A methionine on a strand of pyridoxamine 5'-phosphate oxidase from Stenotrophomonas chelatiphaga offers a flexible, nonpolar side chain for a binder to gather around. Here a 69-residue minibinder is modelled against the sheet that carries it. All structures and outcomes are computed rather than measured, and real binding may differ.

Target sequence: MSAYTLQDLARKMADIDFVMLQTTTDGGEHAARPMSNNGDVDYDGDSWFFTFENTRMVADIRRDPKVGLSFTGAKSLLGKPPIFVAVQGHCHLHTDKATFAEHWVKDLERWFEQGIDTPGIVLLHVRASRIAWWDGEDNGELTV

Starting binder: MKYYEVFVTVYVYNKKGKLIKTYKYKLKSKDGDKEAPLLYVVSFFGNKYDFKKGIDIEIITKIIEKEEN

The binder's first helix lies across the target's sheet, a loop reaches the target's D17, F18 and P34, and its third strand pairs with the target's backbone at H30 and A32. The methionine is the target's M20. Each trial makes one replacement in the reference, the best design so far.

## Trial 1: position 62

The replacement is K to A at position 62, where the binder's third-strand lysine rests against the target's E29. It greatly reduces predicted binding, and no reliable bound arrangement emerges. Alanine probably lacks both the reach and the positive charge that suit this glutamate.

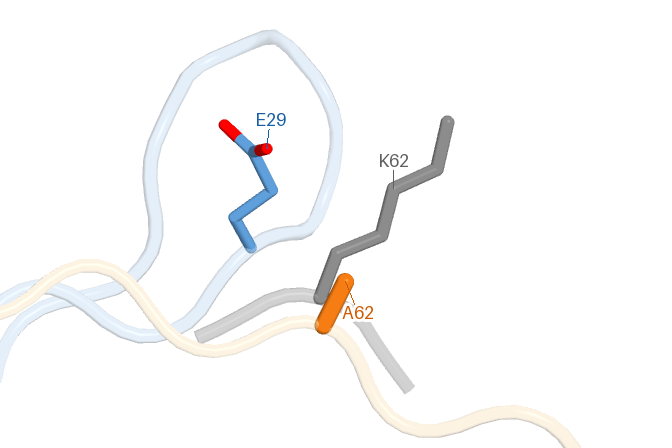
K to A at position 62 beside the target's E29, with the old side chain gray, the new one orange and target residues blue. Each close-up shows one of several predicted models, with close polar atoms joined by dashes; a bond that most other predictions lack is treated as absent in the text.

## Trial 2: position 61

Next is T to H at position 61, whose backbone hydrogen-bonds to that of the target's H30. Per the model, this severely impairs recognition, leaving the binder's placement uncertain. Histidine is bulkier and lacks threonine's branch at the beta carbon, a feature that favors strand geometry.

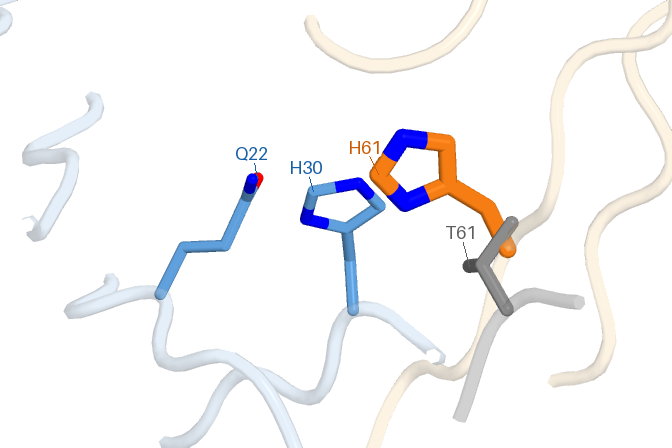
T to H at position 61, with the target's Q22 and H30.

## Trial 3: position 61

T to S at position 61 removes a methyl group from the same partner of the target's H30. The predicted effect on binding is strongly unfavorable. The backbone hydrogen bond survives, but the binder's E58 loses its salt bridge to the target's R33, and the binder's K62 leaves the target's E29. Serine keeps the hydroxyl but not the branch, so the strand may be less firmly shaped.

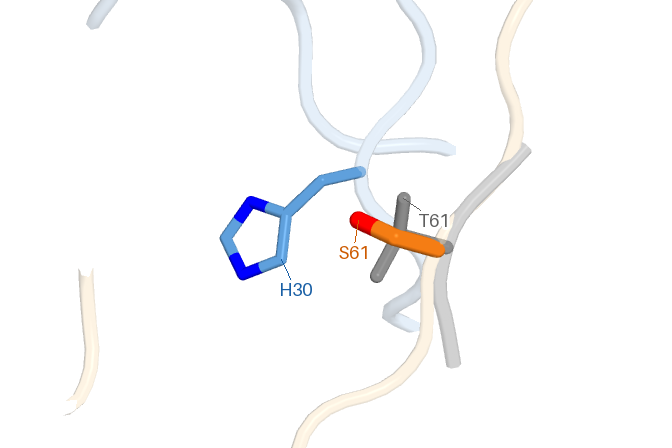
T to S at position 61, with the target's H30.

## Trial 4: position 60

I to Y at position 60 changes a third-strand residue lying against the target's E29 and A31. Predicted affinity worsens. Tyrosine keeps A31 but trades E29 for the target's T25, and the salt bridge from the binder's E58 to the target's R33 disappears. The larger ring seems to sit differently enough to disturb its neighbors.

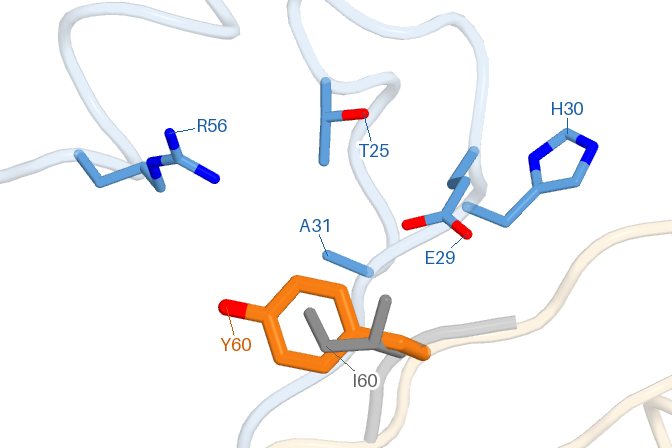
I to Y at position 60, with the target's T25, E29, H30, A31 and R56.

## Trial 5: position 61

T to V at position 61 exchanges a hydroxyl for a methyl where the binder's backbone pairs with the target's H30. This improves predicted binding, and the variant becomes the reference. The backbone hydrogen bond remains. Taken with histidine and serine, valine suggests that this position favors a compact, beta-branched side chain, preferably nonpolar.

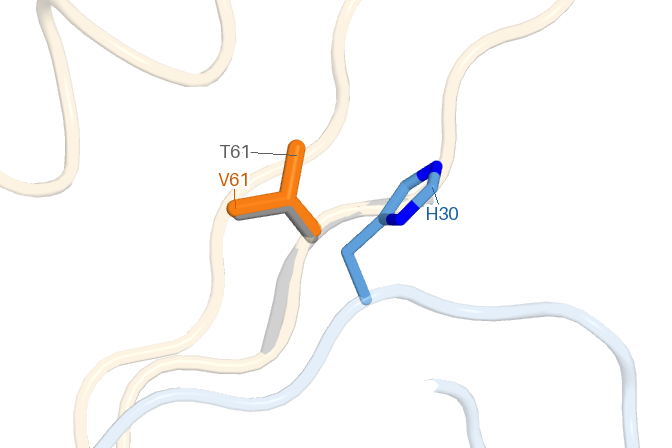
T to V at position 61, with the target's H30.

## Trial 6: position 50

D to M at position 50 alters a binder loop residue with no lasting target contact. The model expects much poorer recognition. The new methionine meets the target's F18, M20 and P34, but the binder's F51 loses M20 and P34, and its K52 stops packing against F18. The newcomer apparently displaces neighbors that served this patch better.

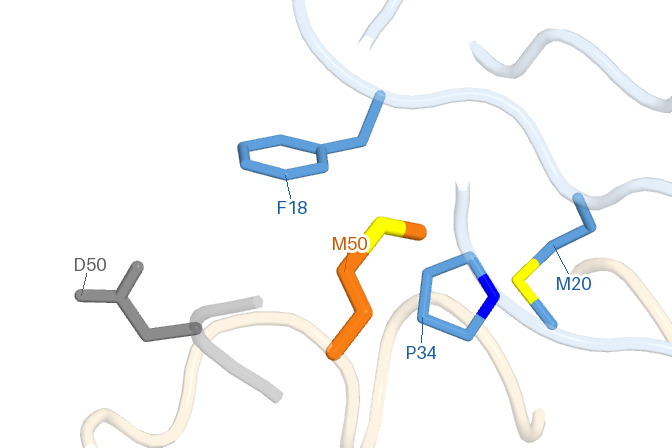
D to M at position 50, with the old binder overlaid on the new pose and the target's F18, M20 and P34.

## Trial 7: position 59

The replacement is I to A at position 59. This isoleucine touches the target's M20 and pairs through its backbone with the target's A32. The computed effect on binding is very unfavorable, with no dependable docking. Alanine could still make the backbone bond, so the likely losses are nonpolar bulk against M20 and a preference for strand shape.

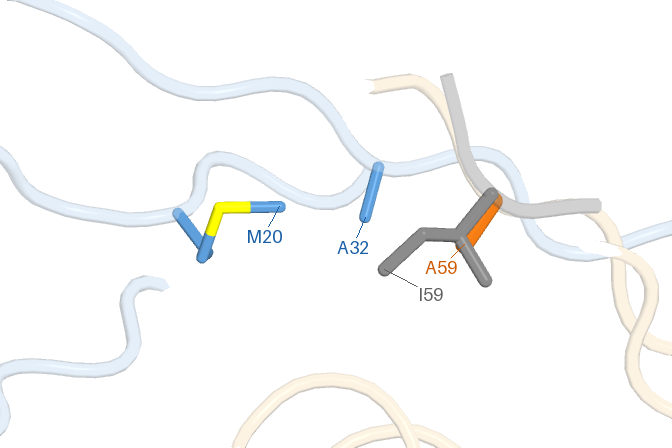
I to A at position 59, overlaid on the earlier design's pose, with the target's M20 and A32.

## Trial 8: position 60

I to K at position 60 puts a positive charge where isoleucine meets the target's E29 and A31. Predicted affinity falls sharply, and the model cannot place the binder with confidence. A nearby glutamate does not guarantee a salt bridge, and flexible lysine probably fits this surface less well than isoleucine.

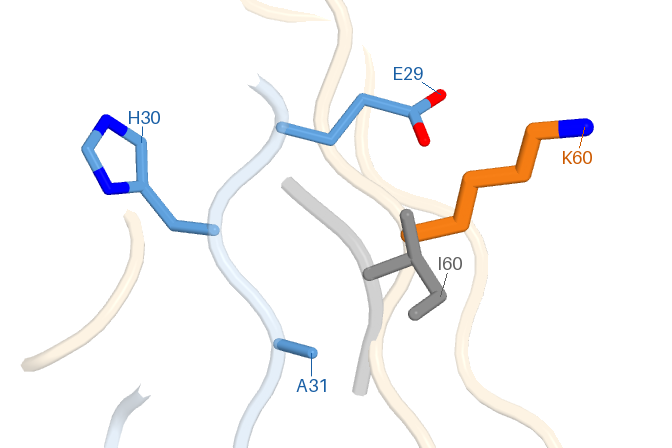
I to K at position 60, overlaid on the earlier design's pose, with the target's E29, H30 and A31.

## Trial 9: position 35

E to A at position 35 shortens a binder helix residue that hydrogen-bonds to the target's Q88. The replacement reduces predicted binding. Alanine makes no persistent target contact, suggesting that the glutamate's polar link helps secure the helix.

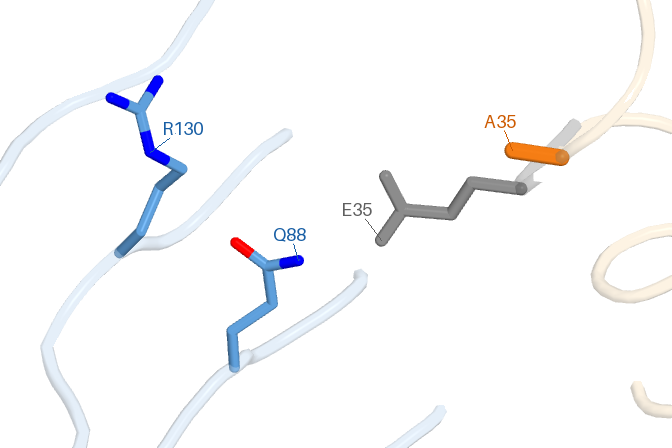
E to A at position 35, with the target's Q88 and R130.

## Trial 10: position 59

I to E at position 59 revisits the residue that covers the target's M20 and pairs with its A32. Modelled recognition is badly impaired, and no convincing complex forms. Burying a charge against methionine is probably costly. Like alanine, glutamate lacks the branched nonpolar bulk this spot seems to need.

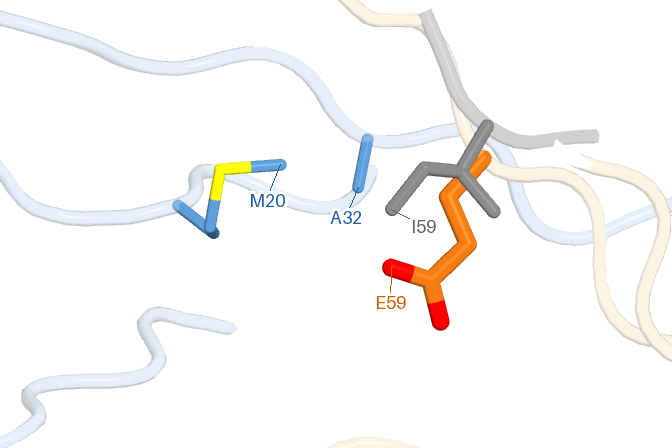
I to E at position 59, with the target's M20 and A32.

## Trial 11: position 60

I to V at position 60 trims one carbon from the side chain against the target's E29 and A31. The predicted effect is strongly unfavorable, and the binding mode becomes uncertain. Tyrosine, lysine and valine together suggest a close fit to isoleucine, although the contacts do not explain so large a loss from so small a change.

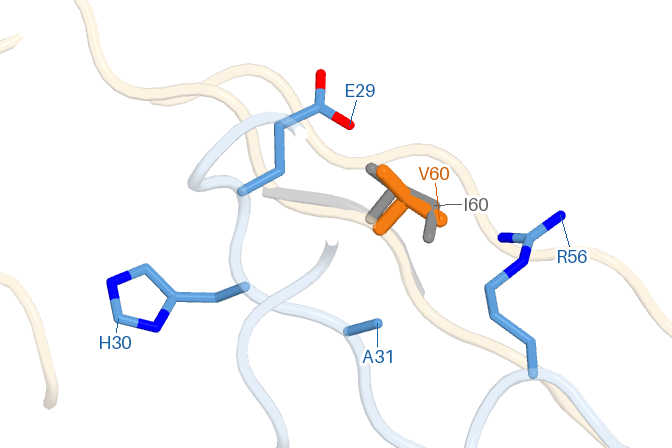
I to V at position 60, with the target's E29, H30, A31 and R56.

## Trial 12: position 43

S to E at position 43 enlarges a binder helix residue facing the target's F84. Expected affinity drops steeply, with no trustworthy placement of the binder. There may be too little room for a long, charged side chain against the aromatic ring.

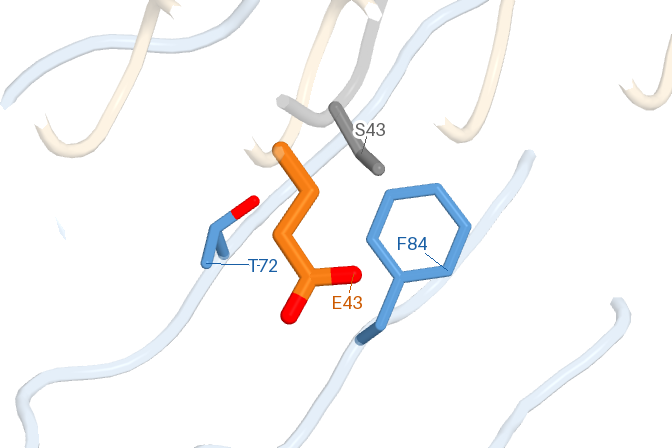
S to E at position 43, overlaid on the earlier design's pose, with the target's T72 and F84.

## Trial 13: position 63

I to L at position 63 changes a third-strand residue that only grazes the target's H30. Predicted binding is greatly reduced. Leucine holds no stable target contact, and a salt bridge between the binder's E58 and the target's R56 is lost. Losing beta branching may unsettle the strand, though the faint original contact explains little.

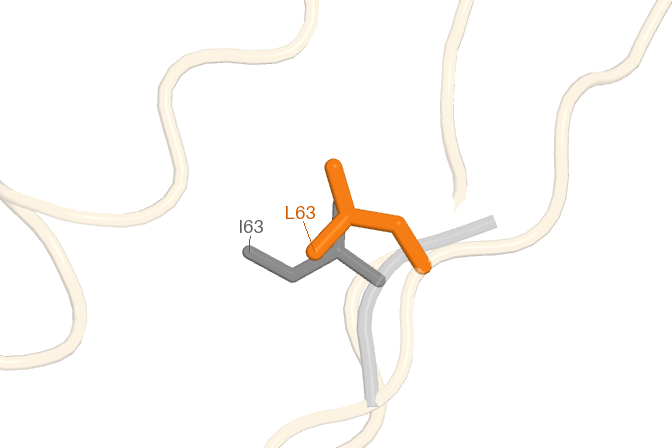
I to L at position 63, with the old binder overlaid on the new pose and no target residue close enough to draw.

## Trial 14: position 57

I to Y at position 57 replaces a third-strand residue nestled against the target's M20 and P34. According to the model, recognition suffers severely, and no bound position is well supported. Tyrosine is probably too large for a patch shared with the binder's F51.

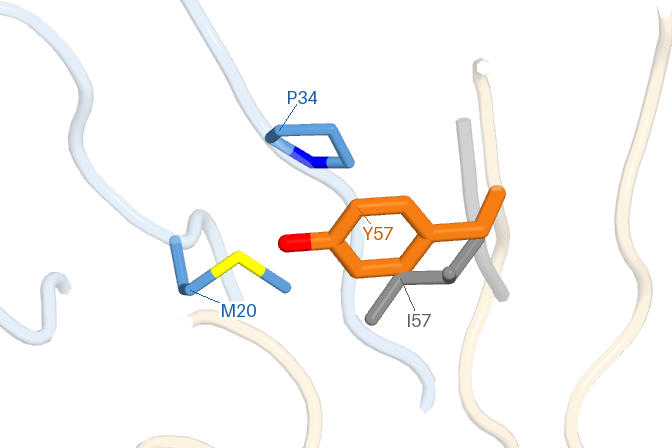
I to Y at position 57, with the target's M20 and P34.

## Trial 15: position 40

Y to K at position 40 changes a binder helix residue with no sustained target contact. The predicted effect on binding is favorable, and this variant becomes the reference, retaining the binder's V61. Lysine makes no regular target contact either, so contacts do not explain the gain. It may suit the helix or its solvent exposure better.

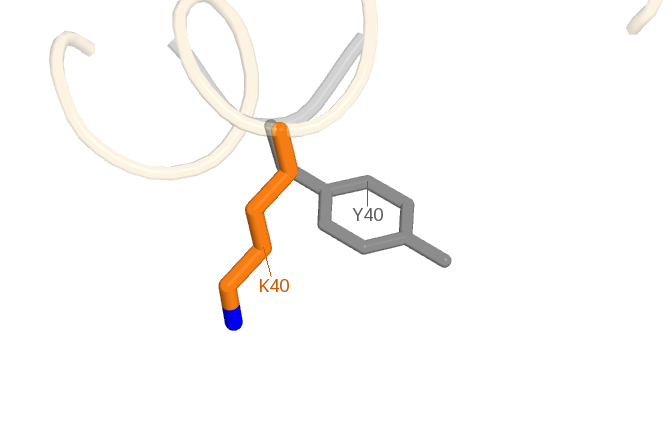
Y to K at position 40, with no target residue close enough to draw.

## Trial 16: position 43

S to A at position 43 removes the hydroxyl from the residue facing the target's F84. Predicted affinity is about the same, and the reference keeps serine. Alanine still touches F84. Alongside the glutamate result, this suggests that a small, uncharged side chain matters more than the hydroxyl.

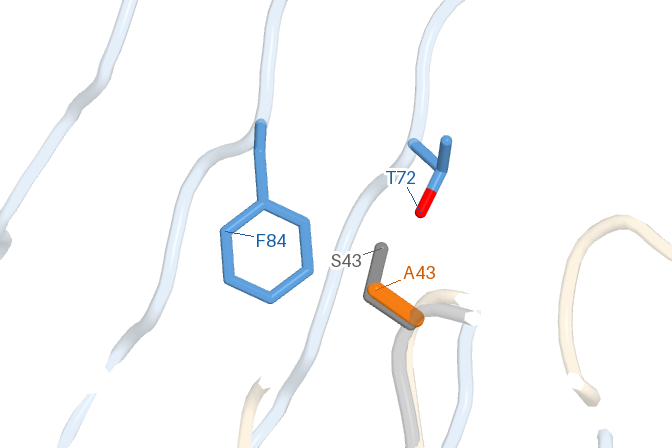
S to A at position 43, with the target's T72 and F84.

## What the predictions favor

The best design carries T to V at position 61 and Y to K at position 40. It is predicted to bind better than the start, with a confidently modelled interface.

Final binder: MKYYEVFVTVYVYNKKGKLIKTYKYKLKSKDGDKEAPLLKVVSFFGNKYDFKKGIDIEIIVKIIEKEEN

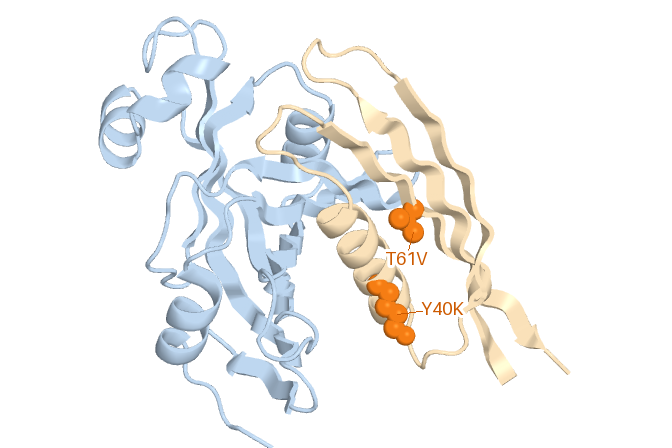
The final complex, with the target pale blue, the binder pale orange and side chains that differ from the start as orange spheres.

The predictions favor a binder strand paired with the target's H30 and A32, with isoleucine at positions 57, 59, 60 and 63 and valine at 61. The binder's I57 and I59, joined by V42 and F51, give the target's M20 a nonpolar cover. Polar contacts complete the interface: the binder's K62 meets the target's E29, E35 hydrogen-bonds to the target's Q88, and K52 and E58 form salt bridges with the target's D17 and R33. In the binder's helix, position 43 does best small and uncharged against the target's F84, and position 40 prefers lysine to tyrosine.

The models disfavor charge at binder positions 43, 59 and 60, tyrosine at 57 or 60, alanine at 35, 59 or 62, and a methionine at 50 that competes with F51. Along the pairing strand, even conservative replacements can be costly.